Recognition of a Metallophosphoesterase by a Helical Minibinder

A tryptophan stands out from a helix on the target, a metallophosphoesterase from Chloroflexota. Around its broad indole ring lie nonpolar side chains, charges of both signs and a strand bearing an asparagine. A 94-residue minibinder faces this site with its third and fourth helices and the loop between them. All structures and outcomes here are predictions, with no measured affinity behind them.

Target sequence: MKYAIFSDIHNHTRALQTVLADARSRSVDAMFCLGDVGIDSCVDLLRQADVPTVFGNWEVSNWRHLSADNRKWAMRLPPMRKPDGFWLTHAGPFWPPKIKTLADLESDRTVRMRGNLFPYLHFDEQSLWKTIALLTDMGVPLLFHGHTHRQLGWQFTRYNTLQRLYGPNIELLPGETCVVGVGSVGRPQDGPGVCYAVFDSETRVVSLLRV

Starting binder sequence: NKLAEILKQAIATIESPDDSGKAERLKELSTQAIAEAKKQIAELSDAQEEQLEDVTIMLIFSKFLLKQLRQGPHPNSGLRFFRNESKEFVGKYG

Modelled complex:
Amino acid sequence: MKYAIFSDIHNHTRALQTVLADARSRSVDAMFCLGDVGIDSCVDLLRQADVPTVFGNWEVSNWRHLSADNRKWAMRLPPMRKPDGFWLTHAGPFWPPKIKTLADLESDRTVRMRGNLFPYLHFDEQSLWKTIALLTDMGVPLLFHGHTHRQLGWQFTRYNTLQRLYGPNIELLPGETCVVGVGSVGRPQDGPGVCYAVFDSETRVVSLLRV
Amino acid sequence: NKLAEILKQAIATIESPDDSGKAERLKELSTQAIAEAKKQIAELSDAQEEQLEDVTIMLIFSKFLLKQLRQGPHPNSGLRFFRNESKEFVGKYG
Repeated sequence: MKYAIFSDIHNHTRALQTVLADARSRSVDAMFCLGDVGIDSCVDLLRQADVPTVFGNWEVSNWRHLSADNRKWAMRLPPMRKPDGFWLTHAGPFWPPKIKTLADLESDRTVRMRGNLFPYLHFDEQSLWKTIALLTDMGVPLLFHGHTHRQLGWQFTRYNTLQRLYGPNIELLPGETCVVGVGSVGRPQDGPGVCYAVFDSETRVVSLLRV
Repeated sequence: NKLAEILKQAIATIESPDDSGKAERLKELSTQAIAEAKKQIAELSDAQEEQLEDVTIMLIFSKFLLKQLRQGPHPNSGLRFFRNESKEFVGKYG
């Protein structure tokens, strides 16, 4: 199957439309949004296209500014999604099991006040190692994240090393673990364009795309 | 905390300038940490949620270290990672 995976729209409705159109032109079978969506027009597009979404720090901070119906949608968003063979998160995979939705997080001041729920995996080596250790323990070879606004991958090799992976194409090798930042739709921090990723589960190739 | 005591020994082993026998000692300590972490997870209640999380995480890290030590050379950054996490745990529960 081909999956389009995108994140960090940050109110950029036209950039989101560009991603949706580009993904359809590539005949993707499913789409996922990794959060930081923004205003109602962005939420409406995701809902109309039936795009499964996880919440990011913008949903935590800004859900009250959405329309009443879009607030209900946001409150049901999970912190992670776990398809077969890969995990999806806004920032990192370290969510307490009791937090199933944004509503659960909103109602739990203790978890909200812990901090560090949204690590920058590209800039926090300790959080990156924690992620690799968790994925290895769970037998999950691939994680996609947003939050850093950069298209960059990390590969944990069979030789116990972390290697930086640069696109545009990343092959998921047997027995190795990859952590892939999909970049930002609306506010890339690593150059121009509208950034997202396509994963083909049959070829096991991740394509980091700039439109 | 018995897990914290085991992890103190792992920290000391990692920080030792003598590399002789270090991998074998870390295999022993990781095995002990795994066993103790499993014991504590079985004993901790839902009221001790943060400690349960921290012990579960150290179980995962100890299993990760042990697997790598058994499979071949371990990179210095992987040992530094384990040391840093162990120090954080010891600071909380040691």

Each variant makes one edit to the binder and is compared with the reference, the best design so far, initially the starting sequence. Residues belong to the binder unless marked as the target's.

Variant 1. Methionine in place of Ser77 gives a predicted loss. Both side chains rest against target Trp129 from helix 4, but nearby Phe81 loses its contact with target Lys130. The longer methionine may crowd a space that suits a small residue. Serine stays.

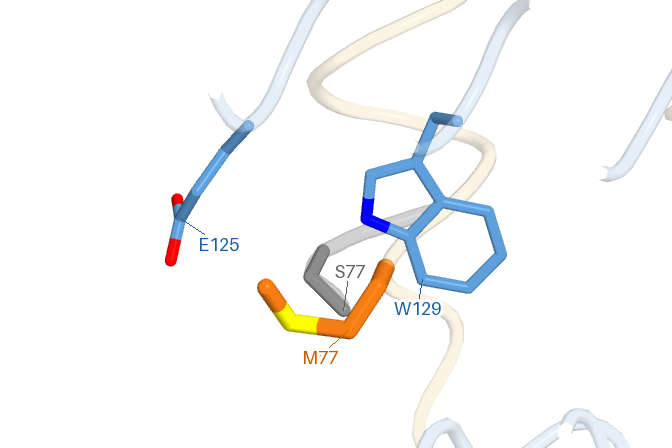
Methionine (orange) in place of Ser77 (gray), with target Glu125 and Trp129 in blue. In every panel, a dashed line is a polar contact in that particular model; only those that persist from model to model count as bonds in the text.

Variant 2. Histidine in place of Ile57 is expected to enhance affinity. The isoleucine, on helix 3, has no steady partner, whereas histidine lies against target Phe94, plausibly because a flat ring suits an aromatic neighbour. Elsewhere, Gln68 gains a backbone hydrogen bond with target Asn160, while Glu49 stops packing against target Lys98 and Glu85 loses its salt bridge to target Lys130. This variant becomes the reference.

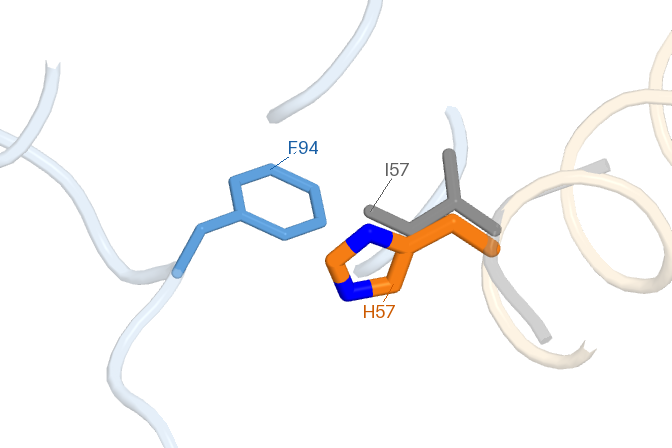
Histidine in place of Ile57, beside target Phe94.

Variant 3. Glutamate in place of Ile60 brings a large predicted loss. From helix 3, the isoleucine covers target Ala133, Leu134 and Asp137; with glutamate, the binder can no longer be placed reliably. A likely reason is the cost of holding a carboxylate against nonpolar side chains and next to another acid. Isoleucine is retained.

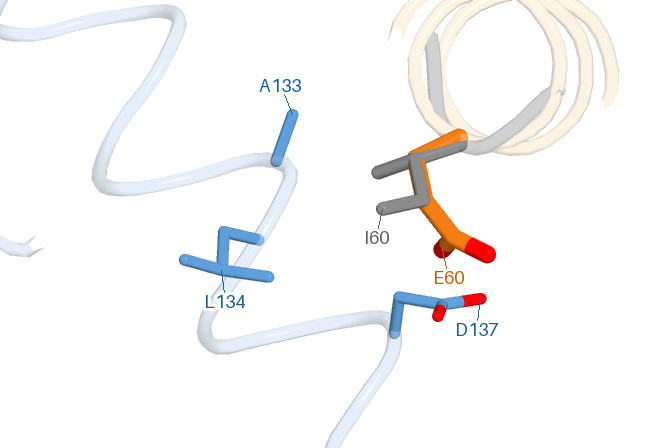
Glutamate in place of Ile60, laid onto the reference pose, with target Ala133, Leu134 and Asp137.

Variant 4. Tyrosine in place of Arg80 is predicted to be harmless but no help. A salt bridge from helix 4 to target Glu125 gives way to a glancing contact with target Gln126, while Ser77 gains a hydrogen bond to that glutamate. His57, Lys67 and Asn84 lose contact with target Phe94, Thr136 and Gln126, respectively. The salt bridge appears dispensable, and the reference stands.

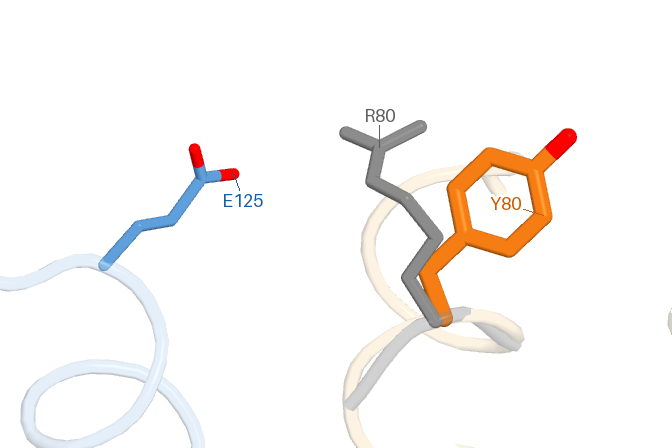
Tyrosine in place of Arg80, with target Glu125.

Variant 5. With lysine in place of Gln71, the modelled interaction stays about the same. Either residue, at the end of helix 3, only brushes target Arg158 and Asn160, so the added charge probably remains in solvent. Asn84 slips away from target Gln126 at no evident cost. The edit is not kept.

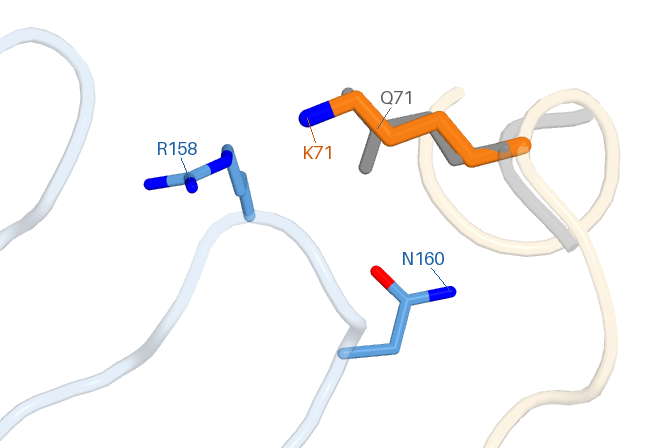
Lysine in place of Gln71, near target Arg158 and Asn160.

Variant 6. Aspartate in place of Glu53 leaves predicted affinity essentially unchanged. Shorter by one methylene, this helix 3 acid no longer forms a salt bridge with target Arg114. His57 and Glu85 also lose their packing against target Phe94 and Lys130, respectively, while Gln71 gains a hydrogen bond to target Asn160. These changes may be small or may offset one another. Glutamate stays.

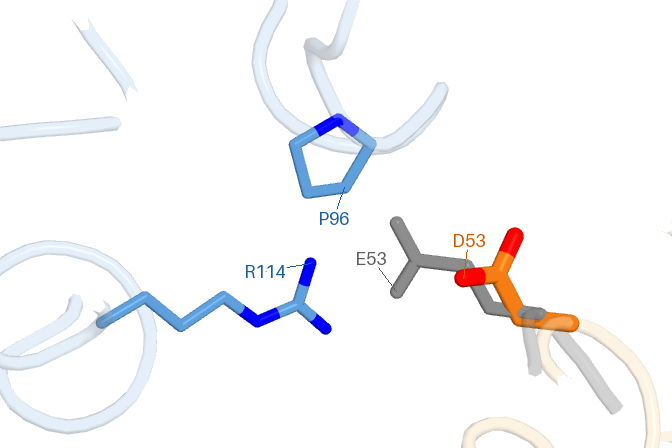
Aspartate in place of Glu53, with target Pro96 and Arg114.

Variant 7. Lysine in place of Arg80 is predicted to be neutral. It keeps the positive charge but loses the salt bridge to target Glu125 and merely grazes target Gln126; elsewhere, Glu49 settles back against target Lys98. As with tyrosine, the ion pair seems to matter little. The reference is unchanged.

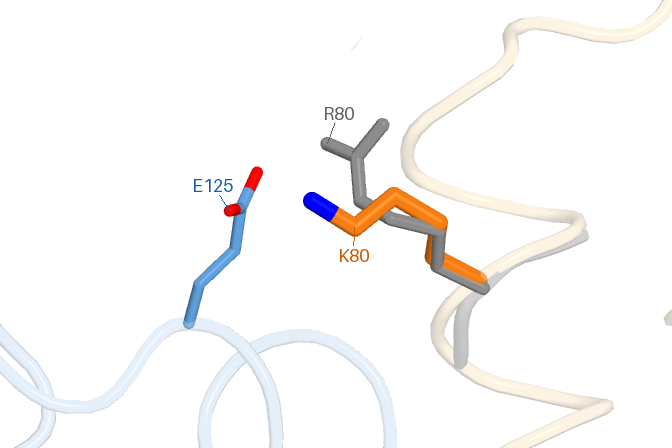
Lysine in place of Arg80, with target Glu125.

Variant 8. With methionine in place of Gln68, the modelled interaction gets stronger. This helix 3 position keeps its packing and backbone hydrogen bond with target Asn160 and now also reaches target Trp129. A flexible, nonpolar thioether probably suits the indole better than an amide does. Target Asn160 also gains a hydrogen bond with Gln71 and a contact with His74. The new reference carries both His57 and Met68.

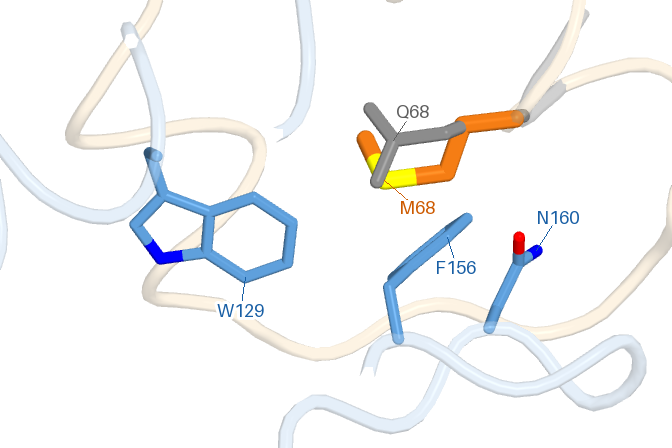
Methionine in place of Gln68, with target Trp129, Phe156 and Asn160.

Variant 9. Glutamate in place of Asp19 makes no appreciable difference to predicted binding. Neither acid has a lasting contact with the target from this loop, so the extra length presumably has nothing to act on. Aspartate is retained.

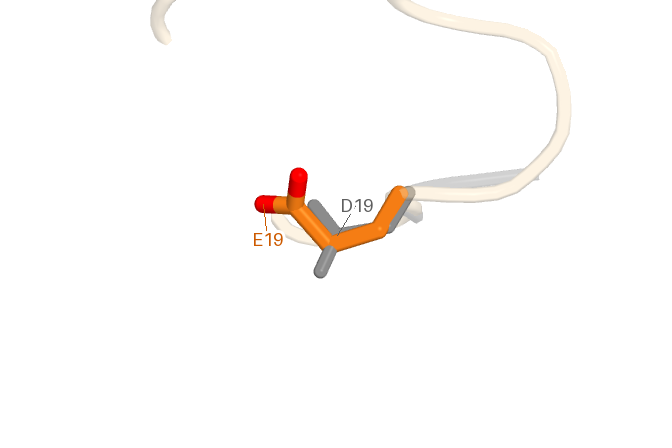
Glutamate in place of Asp19, with no target residue close enough to be drawn.

Variant 10. Glutamine in place of Phe61 is expected to reduce affinity. The phenyl ring on helix 3 spans target Phe94, Lys130 and Ala133, whereas glutamine only skims the lysine. His57 parts from target Phe94 and His74 from target Asn160, although Met68 picks up target Phe156. A smaller, polar side chain apparently cannot replace the ring's nonpolar surface, and phenylalanine stays.

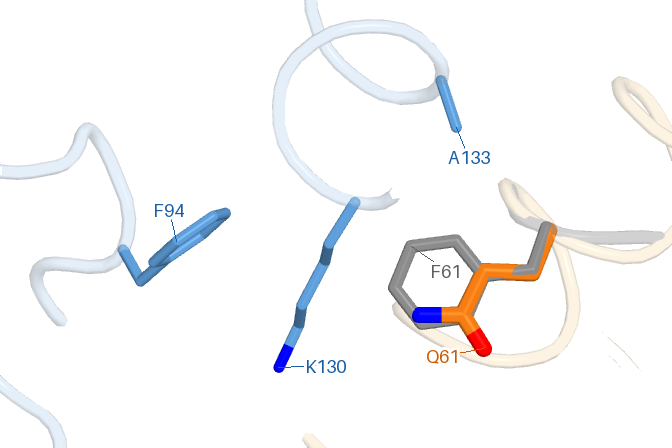
Glutamine in place of Phe61, with target Phe94, Lys130 and Ala133.

Variant 11. Histidine in place of Glu49 yields neither a predicted gain nor a loss. The glutamate, on helix 3, lies along target Lys98 and pairs with its charge; histidine hardly reaches it. Gln71 meanwhile gains contact with target Arg158. Competition from water may make the lost ion pair worth little. The edit is set aside.

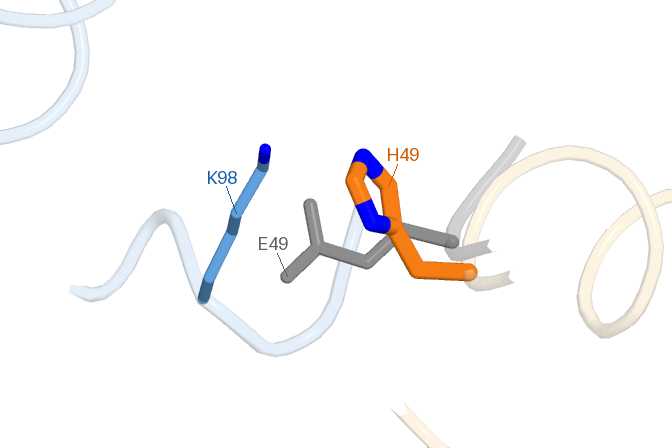
Histidine in place of Glu49, beside target Lys98.

Variant 12. Tryptophan in place of Glu50 is expected to leave affinity much as it is. The glutamate has no regular partner, but the indole extends from helix 3 to target Pro96, Lys98, Val111 and Arg114. That arginine gains a salt bridge with Asp54 but also comes near the like charge of Lys92, and His74 leaves target Asn160. The broader contact brings no net benefit, perhaps because these effects cancel. The reference stands.

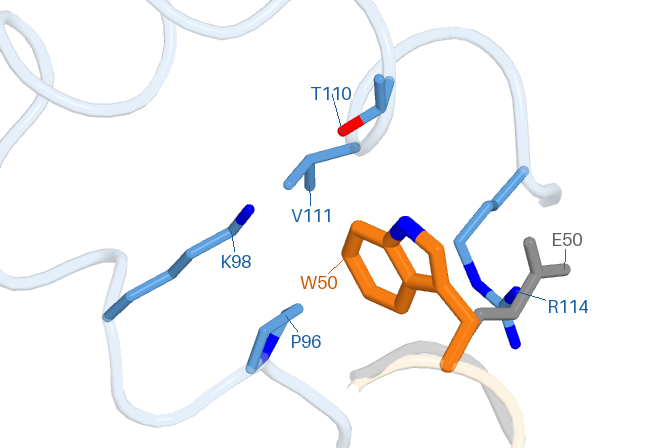
Tryptophan in place of Glu50, with target Pro96, Lys98, Thr110, Val111 and Arg114.

Variant 13. Lysine in place of Gly91 is predicted to be harmless, without any gain. Neither residue engages the target steadily from this point on helix 4, which probably explains the indifference to size and charge. Glycine stays.

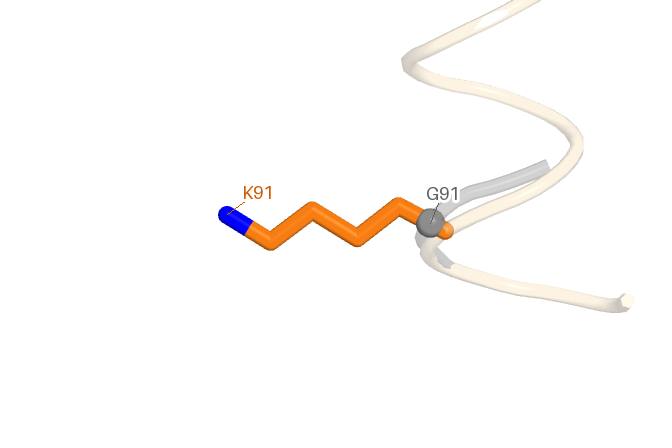
Lysine in place of Gly91, with no target residue near enough to be shown.

Variant 14. Tyrosine in place of Arg80, now alongside Met68, leaves the modelled interaction about as strong as before. It again trades the salt bridge with target Glu125 for a faint touch on target Gln126. No other contacts shift this time, which supports the inference that the bridge contributes little. Arginine is retained.

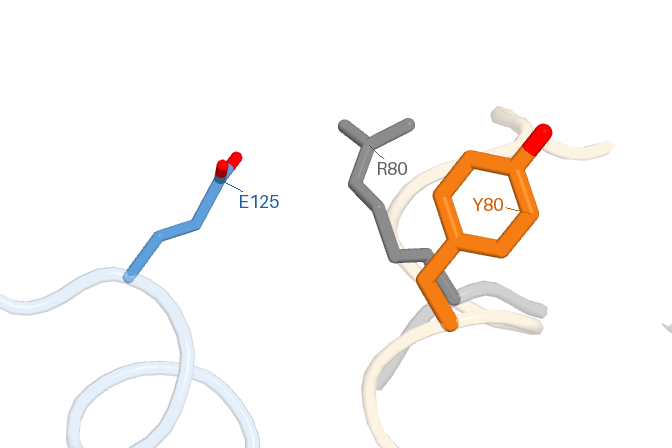
Tyrosine in place of Arg80, shown with target Glu125.

Variant 15. With tyrosine in place of Glu50, predicted affinity holds level. The ring meets target Thr110 and Arg114 where glutamate has no steady contact, while His74 loses touch with target Asn160. As with tryptophan, added aromatic contact here does not seem to pay, and the edit is not carried forward.

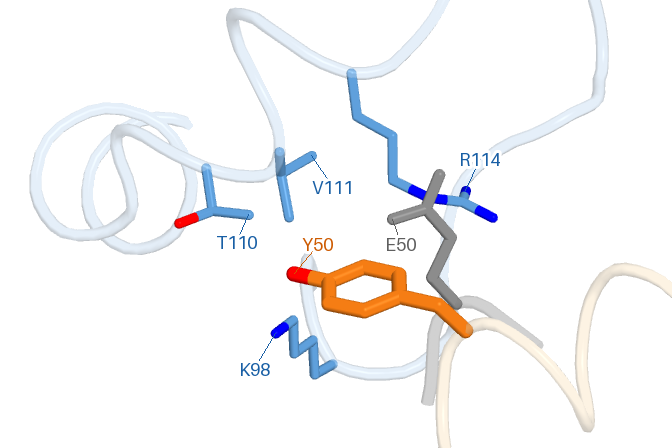
Tyrosine in place of Glu50, with target Lys98, Thr110, Val111 and Arg114.

Variant 16. Aspartate in place of Phe64 is predicted to be severely harmful. The phenylalanine projects from helix 3 into a cluster of target Trp129, Ile132, Ala133, Thr136 and Phe156. With aspartate, no dependable bound arrangement emerges. The short acid would presumably leave this largely nonpolar patch unfilled while forcing a charge into it. Phenylalanine stays.

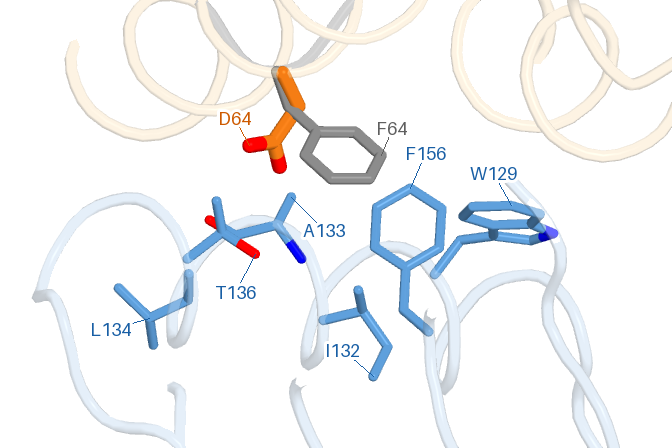
Aspartate in place of Phe64, laid onto the reference pose, with target Trp129, Ile132, Ala133, Leu134, Thr136 and Phe156.

Variant 17. Aspartate in place of Glu49 is expected to have little effect on affinity. The shorter acid keeps the salt bridge to target Lys98 but no longer packs against it, and Gln71 gains contact with target Arg158. Together with the histidine variant, this suggests a tolerant position. The edit is not adopted.

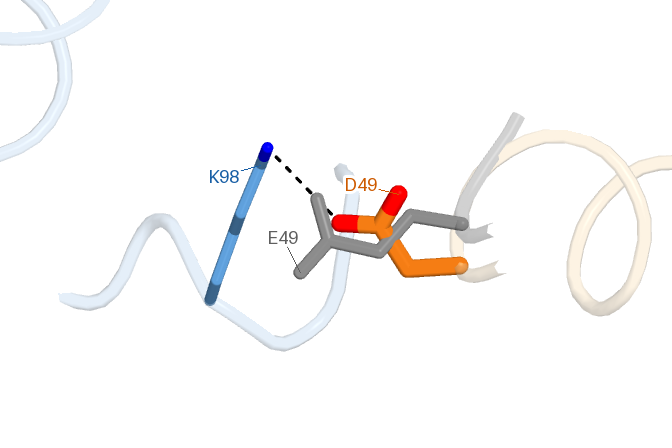
Aspartate in place of Glu49, beside target Lys98.

The best design is variant 8, with histidine in place of Ile57 and methionine in place of Gln68. It shows a large predicted gain over the start, and its interface is modelled with confidence.

Final binder sequence: NKLAEILKQAIATIESPDDSGKAERLKELSTQAIAEAKKQIAELSDAQEEQLEDVTHMLIFSKFLLKMLRQGPHPNSGLRFFRNESKEFVGKYG

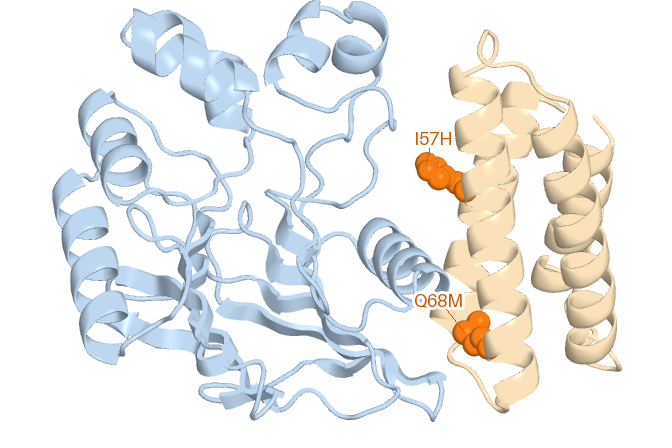
The final complex, with the target pale blue, the binder pale orange and the edited side chains, His57 and Met68, as orange spheres.

The predictions favor a binder that covers the target's nonpolar surface from helix 3. Phe64 fills the patch between target Trp129 and Phe156, Ile60 covers target Ala133 and Leu134, and Phe61 spans target Phe94, Lys130 and Ala133. These positions appear to need substantial hydrophobic side chains: an acid at 60 or 64 brings a large predicted loss, and glutamine at 61 a lesser but clear one. On either side of this core, the models favor side chains that reach the target's aromatic rings, with histidine at 57 against target Phe94 and methionine at 68 against target Trp129. At position 77, which meets the same tryptophan, they prefer a small serine to methionine.

The polar surroundings appear more forgiving. The salt bridges of Glu49, Glu53 and Arg80 can each be given up with little predicted effect, and aromatic rings at 50 add contact without benefit. The hydrogen bonds to target Gln126 and Asn160, and the pairing of Lys63 with target Asp137, are present in the final model, but no variant isolates their worth. Overall, the predictions favor keeping the hydrophobic core free of charged or polar replacements, extending it toward the target's rings, and avoiding extra bulk at position 77.